# Reading a nanobody interface on an archaeal I42-family protease inhibitor

Trp84 is the residue to find first. This target tryptophan sits on an exposed loop, and three framework residues of the starting nanobody, Phe37, Arg45 and Trp111, pack against it. The target is a protease inhibitor I42 family protein from Archaea. Around Trp84 its surface is rich in acid: Asp43 pairs with the binder's Arg53 and Arg101, Asp46 takes hydrogen bonds from Ser55 and Asn57, and Glu28, Glu33 and Glu85 lie nearby.

All structures and binding outcomes here are computed from predicted interfaces; nothing has been measured in a laboratory.

Each step below applies one or more swaps to the parent, meaning the best-ranked design so far. Try to guess each result before reading the solution. Binder numbering simply counts along the chain and follows no antibody scheme.

Target sequence: MPSKIELIVGEKHSLRLKGLGAAGYNWEYRIEEIEKVVSVSLDFVDDGKKTGPLPPGYSLDVLVTIEALVPGHATIQLAQQRSWEKGKHPLKKHIIEIFVKS

Starting nanobody: QVQLQESGGGLVQPGGSLRLSCAASGRTISNSDVSWFRQAPGKEREFVAVALRNSGNIFYADSVQGRFTVSRDDAKNTVYLQMNSLKPEDTAVYYCAILDRGGGDYSGWYWGQGTQVTVSS

Predicted complex (target, then binder):
């Protein structure tokens, strides 16, 4: 997992994270920035284009997409946690510094 | 704004059945991951089930697998939890939740107010 990413305005960068949804853990993000420098979205990677009752479980990977909007700096925190367990340590946490240039 | 309203809870005997509903406004449920959670008195809230928006796949907690079934009615913007073979251990407030996928400064879950299910003789 990178700790620093450099982007050019308009560039998208994707990161793939291991999921533990069957145990109720979900990836969540928070962005710290002074201006709206980046946009972040999460999507499950569901590779089960299968017919029939064969889910591999809820442990789907999560795709994080980061889009650079304007030059600047942002810090993205990613935490794998149960959304209802306030004050609990996340199972995993990543802090990524994003630097966007023209 | 996303708003969720659960309904269908009540008192039922062991072995009985109930169907819970989660009606959404402000967001199309067919484009959302929708989850069910429950919280018994004095206990932590626990995962029950999730229905994914993309694949339609549904995942259940081990404690309810085979007894509970999630379904969607996209025309009514509603998700259901059919609970069969209920046990006293299923007594809890049941919540539905929608995962906010992003686009803003953070992601997280929107929660309903909950509906009480009581399984007792």
């Amino acid at each position: 997992m990178p700790s620093k990413i450099e982007l050019i305005v308009g560039e998208k960068h994707s990161l793939r994270l291991k999921g533990l949804g069957a145990a109720g853990y979900n990836w969540e993000y928070r962005i710290e920035e002074i201006e709206k420098v980046v946009s972040v979205s999460l999507d499950f990677v569901d590779d089960g284009k299968k017919t029939g009752p064969l889910p591999p479980g809820y442990s789907l990977d999560v795709l994080v997409t980061i889009e650079a909007l304007v030059p600047g700096h942002a810090t993205i925190q990613l935490a794998q946690q149960r959304s209802w367990e306030k004050g609990k340590h996340p199972l995993k946490k990543h802090i990524i510094e994003i630097f966007v240039k023209s | 704004q996303v708003q969720l309203q659960e309904s269908g809870g009540g008192l039922v005997q062991p072995g009985g059945s109930l169907r819970l509903s989660c009606a959404a406004s402000g967001r199309t449920i067919s484009n959302s991951d929708v989850s069910w959670f429950r919280q018994a008195p004095g206990k932590e809230r626990e995962f029950v089930a999730v229905a994914l928006r993309n694949s339609g796949n549904i995942f259940y907690a081990d404690s309810v697998q085979g007894r509970f079934t999630v379904s969607r009615d996209d025309a009514k913007n509603t998700v259901y939890l059919q609970m069969n073979s209920l046990k006293p251990e299923d007594t809890a407030v049941y919540y539905c939740a929608i995962l906010d996928r992003g686009g803003g400064d953070y992601s997280g879950w929107y929660w309903g107010q909950g509906t009480q299910v009581t399984v007792s003789s």

## 1. D105R + S107G

Problem: Two CDR3 residues change. Asp105 becomes a positively charged arginine, and Ser107 loses its side chain. Does the design rank higher or lower?

Solution: It ranks higher, and both swaps carry forward. Asp105 had been close to the target's Glu33, like charge near like. Arg105 forms a salt bridge with Glu33 and keeps the backbone-to-backbone hydrogen bond with Ile31. Gly107 keeps its backbone bond to Tyr29 but gives up the serine side chain's contacts there. Replacing repulsion with attraction probably helps, though the two swaps are not separated.

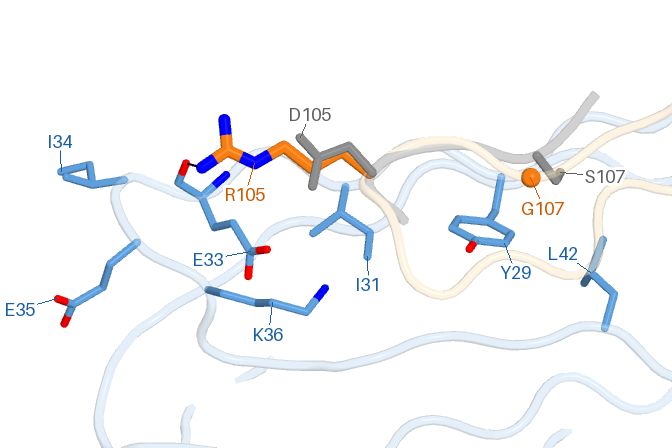
D105R + S107G beside target residues Tyr29, Ile31, Glu33 and Lys36, with old side chains gray, new ones orange and the target's residues blue. These views use one predicted model apiece and draw its polar contacts as dashes; the text counts only contacts that most of the models share.

## 2. G108Y

Problem: Next along CDR3, Gly108 becomes tyrosine, a large aromatic residue. What does the added bulk do?

Solution: The new design is predicted to bind more tightly, and it becomes the parent. Gly108 had only grazed the target's Glu28, whereas Tyr108 packs against it. Elsewhere, Asn54 gains a hydrogen bond to the backbone of Phe44, while the Arg105 salt bridge with Glu33 disappears from the model. As the only swap, G108Y earns the gain, probably through the larger contact surface of its ring.

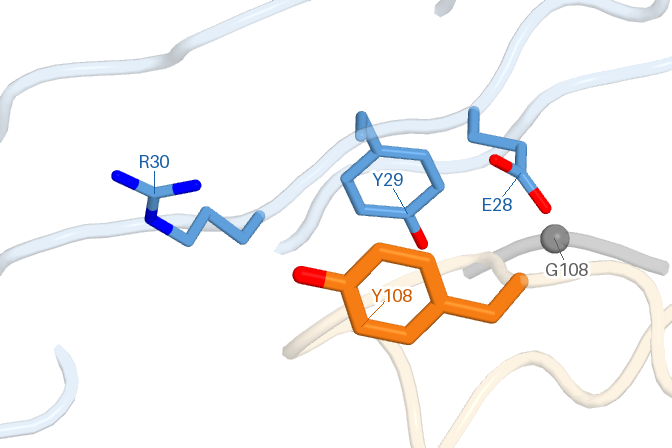
G108Y beside target residues Glu28, Tyr29 and Arg30.

## 3. R53W + N54S + Y108G

Problem: Two neighbors in CDR2 change, Arg53 to tryptophan and Asn54 to serine, while position 108 returns to glycine. Can a big aromatic stand in for arginine at 53?

Solution: This one ranks lower, so the parent stays. Arg53 had a salt bridge with the target's Asp43; Trp53 makes only slight contact with it. Ser54 loses Asn54's bond to the Phe44 backbone, and Gly108 gives up the packing on Glu28. Tryptophan has no charge to offer Asp43, a likely part of the loss, but the three swaps share the blame.

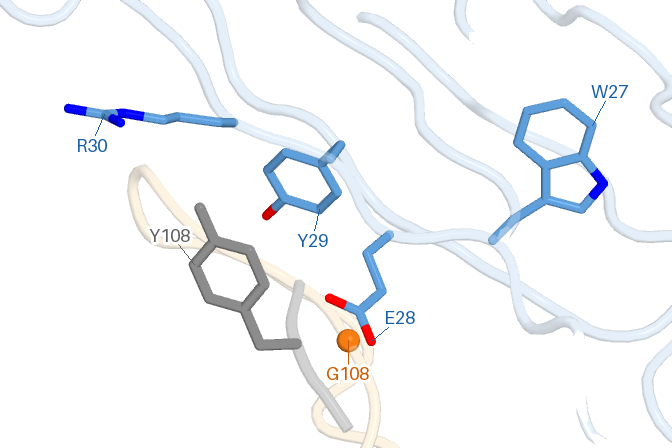
Y108G beside target residues Trp27, Glu28, Tyr29 and Arg30.

## 4. R53Q + S55D + Y108N

Problem: Arg53 becomes neutral glutamine, Ser55 becomes aspartate, and Tyr108 becomes asparagine. How does this more polar set fare?

Solution: It ranks far lower, and the parent is unchanged. The prediction doesn't settle on a way of docking, so there are no new contacts to compare. At stake were Arg53's salt bridge with Asp43, Ser55's hydrogen bond to Asp46 and Tyr108's packing on Glu28. A negative residue at 55 would probably be unwelcome beside Asp46, but no single swap can be blamed.

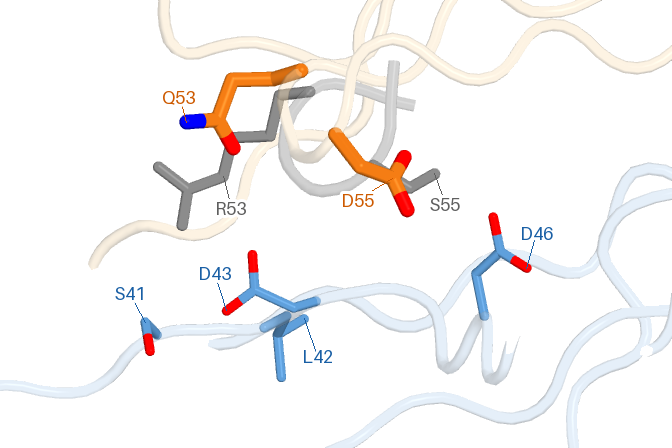
R53Q and S55D, laid onto the parent's pose, beside target residues Ser41, Leu42, Asp43 and Asp46.

## 5. G107Y

Problem: Tyrosine helps at 108. What happens when Gly107, right next door, becomes tyrosine too?

Solution: Here the design is predicted to bind much more weakly, and the swap is dropped. Gly107 meets the target's Tyr29 backbone to backbone; with Tyr107, the model finds no dependable placement. This is a single swap, so the fall belongs to it. The likeliest reason is size, since small serine was accepted here in the starting design.

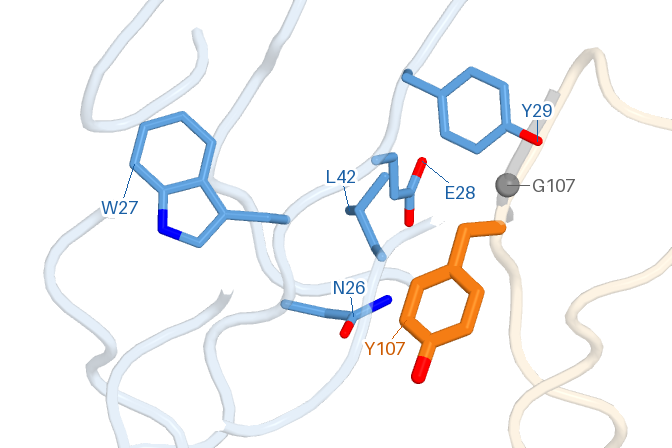
G107Y beside target residues Asn26, Trp27, Glu28, Tyr29 and Leu42.

## 6. R53D + N57Y + G107F

Problem: Arg53 has its charge reversed to aspartate, Asn57 in CDR2 becomes tyrosine, and Gly107 becomes phenylalanine. Do the new aromatics make up for the lost arginine?

Solution: They don't: the design ranks far lower and the parent stays. Once more the predicted docking is too uncertain to read. The parent's salt bridge from Arg53 to Asp43 and hydrogen bond from Asn57 to Asp46 were both put at risk. Aspartate at 53 would probably repel Asp43, though the bulk at 107 could be just as costly.

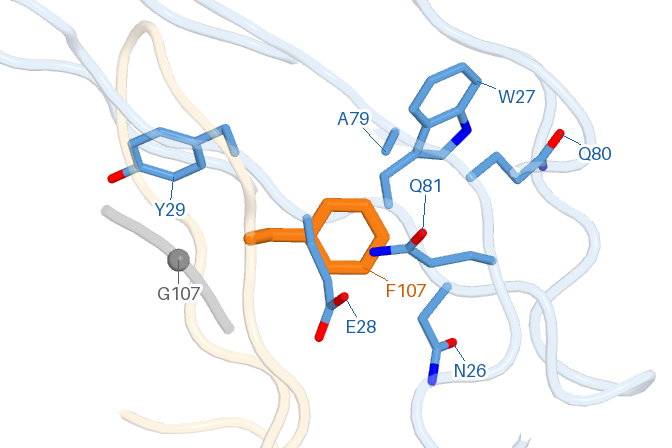
G107F, laid onto the parent's pose, beside target residues Asn26, Trp27, Glu28 and Tyr29.

## 7. L99F

Problem: Leu99, early in CDR3, becomes phenylalanine. Both are nonpolar, but the new one is aromatic and larger. Is that enough to matter?

Solution: The swap ranks level with the parent, which keeps Leu99. Phe99 packs on the target's Tyr29 and Leu42, where Leu99 had merely brushed Leu42. Meanwhile, Phe59 loses its packing on Lys50, and Tyr60 loses a backbone bond with Leu54. These gains and losses may offset one another.

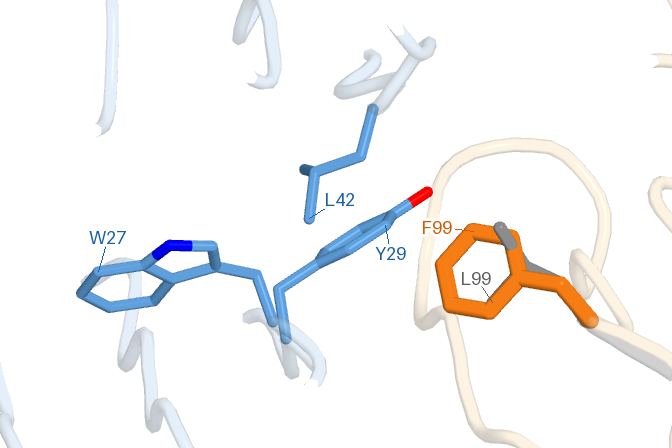
L99F beside target residues Trp27, Tyr29 and Leu42.

## 8. L99K + R105I

Problem: Charge moves around CDR3 as Leu99 becomes lysine and Arg105 becomes isoleucine. Does it matter where the positive charge sits?

Solution: The pair ranks far lower and is not kept. Lys99 does gain a hydrogen bond to the backbone of Leu42, and Ile105 keeps the backbone bond with Ile31. But Asn54 loses its bond to the Phe44 backbone, and Arg101 loses its own to the Leu42 backbone. Isoleucine also offers no charge near Glu33, which may hurt. The listed contacts don't fully explain so large a fall.

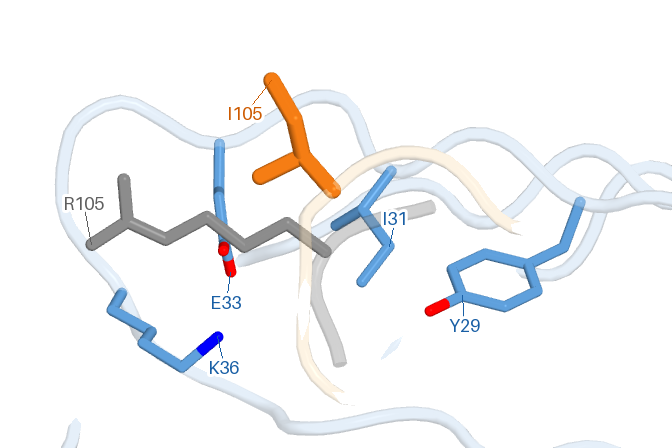
R105I beside target residues Tyr29, Ile31, Glu33 and Lys36.

## 9. R53S + F59E

Problem: In CDR2, Arg53 becomes small, neutral serine and Phe59 becomes negatively charged glutamate. How well does the site take them?

Solution: Predicted binding is much weaker, so the parent stands. No trustworthy docking emerges. In the parent, Phe59 packs on the target's Asp46, Lys50, Leu54 and Leu60, while Arg53 pairs with Asp43. A charged side chain probably suits the two leucines less well than an aromatic ring does, but the swaps are not tested apart.

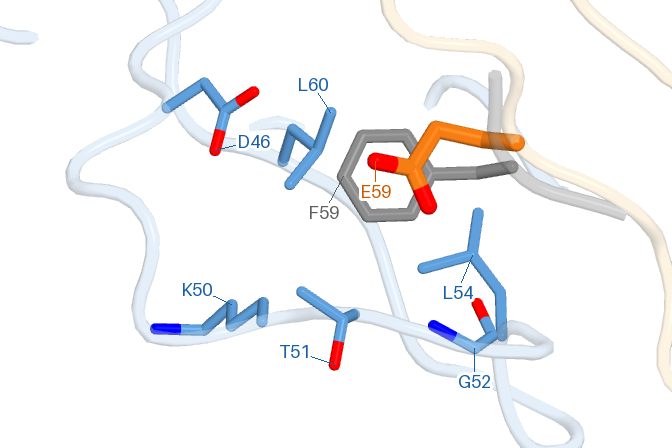
F59E, laid onto the parent's pose, beside target residues Asp46, Lys50, Leu54 and Leu60.

## 10. S55Q + L99N

Problem: Ser55 lengthens to glutamine, and Leu99 becomes polar asparagine. Does the extra polarity find partners?

Solution: The design ranks lower, and neither swap is kept. Gln55 has no lasting contact with the target, so Ser55's hydrogen bond to Asp46 is gone. Asn99 only skims Leu42, much as Leu99 did. The Arg101 salt bridge with Asp43 also vanishes, which probably matters given the opposite charges, though either swap might be behind it.

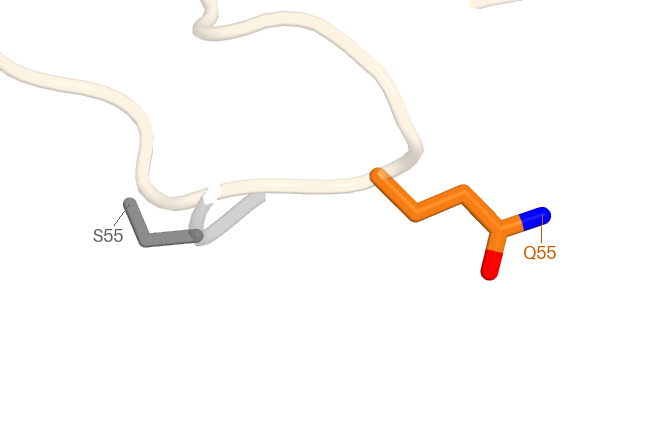
S55Q, with the old binder laid onto the new pose; no target residue is close enough to be drawn.

## 11. V34A + L99F + G103D

Problem: L99F returns, now with Val34 in CDR1 trimmed to alanine and Gly103 in CDR3 changed to aspartate. Does the company change its result?

Solution: This time the design ranks higher, and all three swaps carry forward. Phe99 again packs on Tyr29 and Leu42. Position 34 has no steady target contact before or after, and Asp103 loses the backbone hydrogen bond that Gly103 made to Lys36. Since L99F alone ranked level, the gain seems to need at least one of its partners. The contacts don't show which, or how.

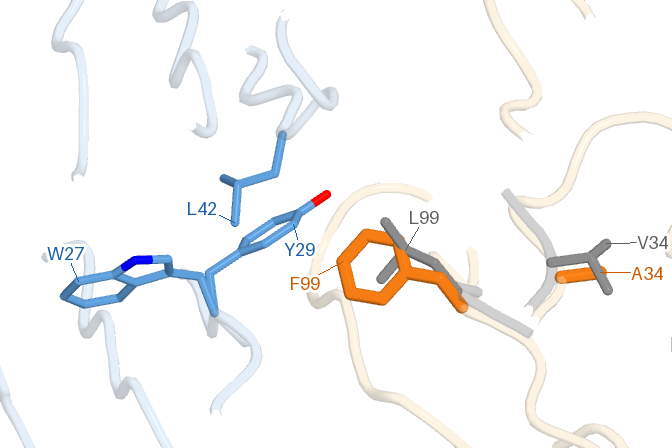
L99F + V34A beside target residues Trp27, Tyr29 and Leu42.

## 12. R105D + Y108G

Problem: Both positions go back to their starting residues, aspartate at 105 and glycine at 108, within the newer parent. Are the earlier swaps still needed?

Solution: The reversal ranks lower, so Arg105 and Tyr108 stay. Asp105 again lies near Glu33 with like charge, although it gains a salt bridge with Lys36. Gly108 gives up most of the contact with Glu28, and Trp109 stops packing there. Renewed repulsion at Glu33 is a plausible cause, but the two reversals are not separated.

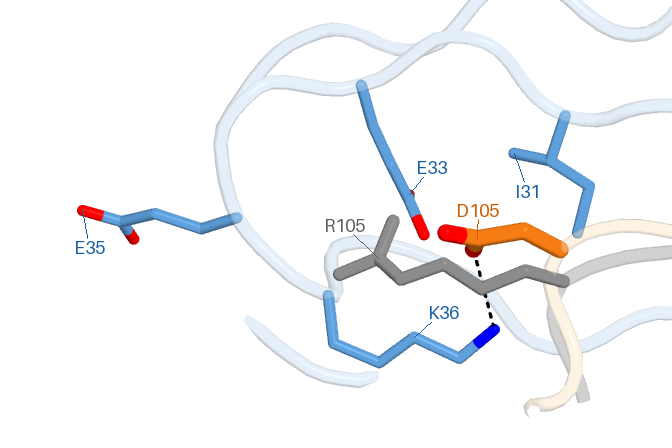
R105D beside target residues Ile31, Glu33, Glu35 and Lys36.

## 13. S55R

Problem: Ser55 sits by the acidic Asp46. Does a positively charged arginine do better there?

Solution: It ranks about the same as the parent, which keeps serine. Arg55 might be expected to pair with Asp46, yet the model shows no steady contact with the target at all. Ser55's hydrogen bond is lost, as is Leu52's packing on Asp46 and Leu60. The level result suggests that the serine's contact is not essential, but the contacts don't reveal what compensates.

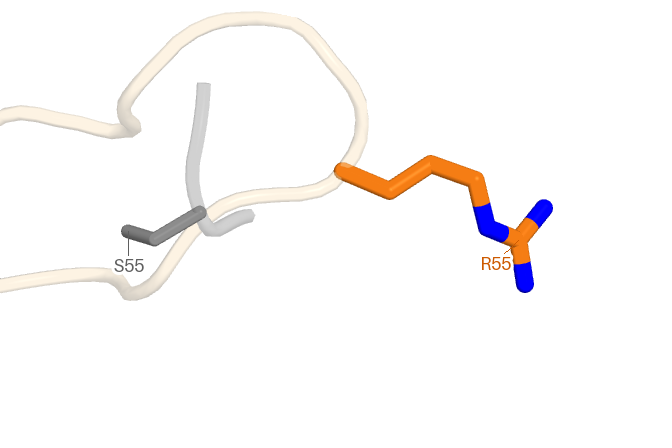
S55R, with the old binder laid onto the new pose; no target residue is close enough to be drawn.

## 14. L52T + G107N

Problem: Leu52 in CDR2 becomes smaller, more polar threonine, and Gly107 becomes asparagine. Are these modest changes tolerated?

Solution: They are not, at least together: the design ranks far lower and the parent remains. The docking can't be read with confidence. Leu52 had packed on Phe44, Asp46 and Leu60, and threonine probably gives that nonpolar surface less to hold. Asparagine's extra size at 107 may also contribute.

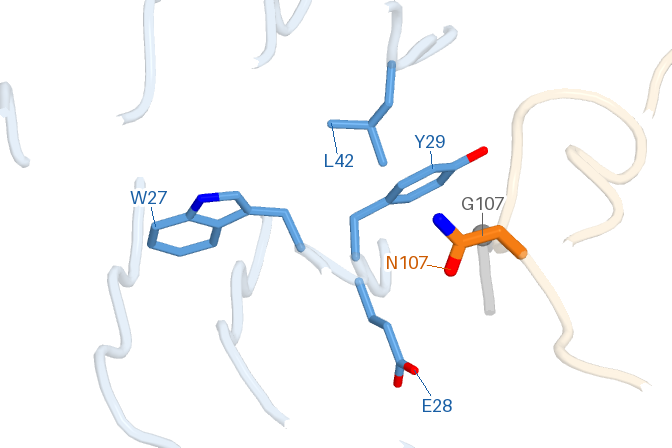
G107N beside target residues Trp27, Glu28, Tyr29 and Leu42.

## 15. N57D

Problem: Asn57 becomes aspartate, nearly the same size but negatively charged. Is so small a change noticed?

Solution: Very much so: it is predicted to bind far more weakly, and asparagine stays. Asn57 hydrogen-bonds to the target's Asp46, and after the swap the model loses any firm idea of the pose. With nothing else altered, the fall is due to N57D. Repulsion between two negative side chains is the likely reason.

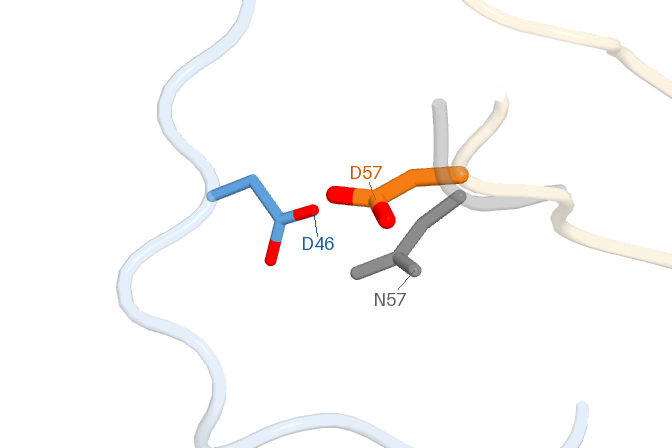
N57D, laid onto the parent's pose, beside target residue Asp46.

## 16. L52G + N57D

Problem: N57D comes back, joined by Leu52 cut down to glycine. Can a slimmer neighbor rescue it?

Solution: No rescue appears; the pair ranks far lower and the parent holds. The predicted placement is again unreliable. Leu52's packing on Phe44, Asp46 and Leu60 would be lost with its side chain. Because N57D alone already brings a large fall, this step says little about L52G itself.

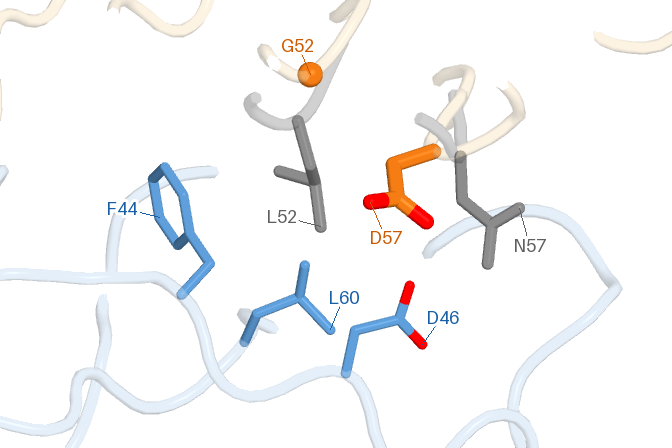
N57D + L52G, laid onto the parent's pose, beside target residues Phe44, Asp46 and Leu60.

## 17. F59L + F99W + Y108L

Problem: Three nonpolar or aromatic residues are exchanged for others: Phe59 to leucine, Phe99 to tryptophan and Tyr108 to leucine. Is being greasy enough?

Solution: Evidently not for this trio, which ranks far lower and is set aside. The model offers no pose worth interpreting. The parent's Phe59 reaches Lys50, Leu54 and Leu60, Phe99 packs on Tyr29 and Leu42, and Tyr108 covers Glu28. Changed shape and size probably disturb this fit, but which swap does the damage is unknown.

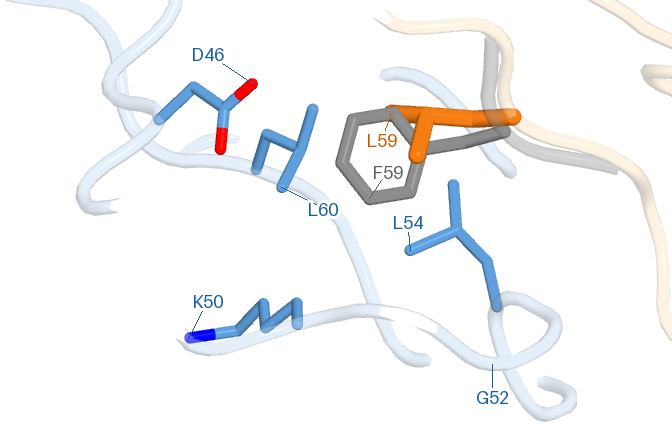
F59L, laid onto the parent's pose, beside target residues Asp46, Lys50, Leu54 and Leu60.

## 18. S55Y + F59N

Problem: An aromatic moves within CDR2, as Ser55 becomes tyrosine and Phe59 becomes asparagine. Does the ring work as well from its new position?

Solution: The design ranks far lower, leaving the parent in place. Its docking is not predicted with any certainty. Polar asparagine is probably a poor replacement for Phe59 against Leu54 and Leu60, while Tyr55 would displace the small serine beside Asp46. The two effects can't be told apart.

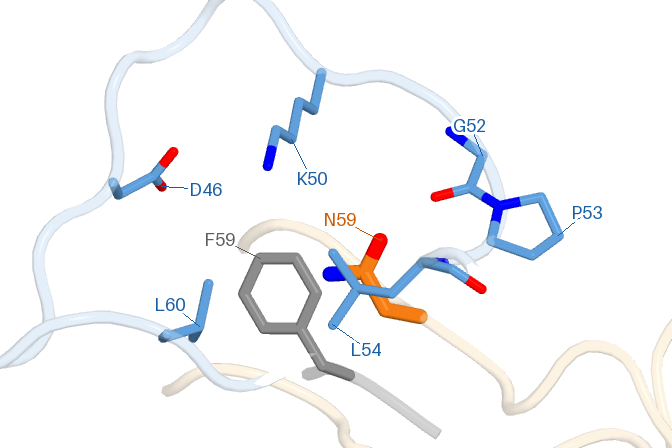
F59N beside target residues Asp46, Lys50, Leu54 and Leu60.

## 19. R53P

Problem: Arg53 is swapped by itself, for proline. How much depends on this one residue?

Solution: A great deal, it seems: the design ranks far lower and arginine stays. The pose is lost along with any view of new contacts. Proline has no charge with which to replace the salt bridge to Asp43, the likeliest reason for the fall, and here no other swap clouds the result.

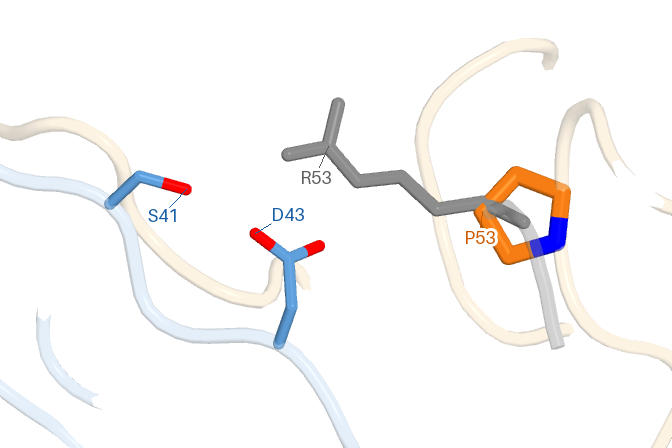
R53P, laid onto the parent's pose, beside target residues Ser41 and Asp43.

## The final design

The overall best is the parent set in step 11. It carries V34A, L99F, G103D, D105R, S107G and G108Y, and ranks far higher than the starting nanobody, with a confidently predicted interface.

Final nanobody: QVQLQESGGGLVQPGGSLRLSCAASGRTISNSDASWFRQAPGKEREFVAVALRNSGNIFYADSVQGRFTVSRDDAKNTVYLQMNSLKPEDTAVYYCAIFDRGDGRYGYWYWGQGTQVTVSS

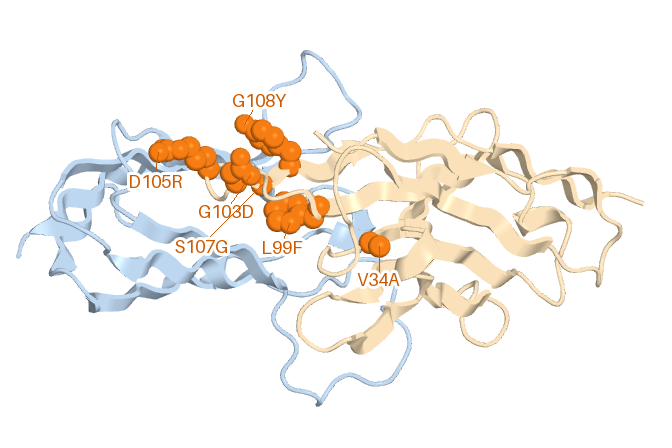
The whole final complex, with the target pale blue, the binder pale orange and the side chains that differ from the start shown as orange spheres.

## What this target wants from a binder

The predictions favor positive charge facing the target's acids. Arg53, opposite Asp43, is the clearest case: tryptophan, glutamine, aspartate, serine and proline all rank lower there, and proline does so alone. Arg101 also pairs with Asp43 but was never swapped. At 105, arginine looks better than aspartate or isoleucine near Glu33, though always with other swaps alongside.

Near Asp46, avoid adding negative charge. Asn57 should stay neutral, as N57D alone shows. Position 55 is more forgiving, since arginine ranks level with serine.

Nonpolar side chains suit Phe44, Leu54 and Leu60. Leu52 and Phe59 fill that role, and every replacement tried ranks far lower, but never in isolation. At 99, phenylalanine is at least as good as leucine; lysine, asparagine and tryptophan appear only in lower-ranking combinations.

In CDR3, keep 107 small, ideally glycine, and place tyrosine at 108 against Glu28. Finally, keep the framework's Phe37, Arg45 and Trp111 on Trp84, a contact present from start to finish but never tested by a swap.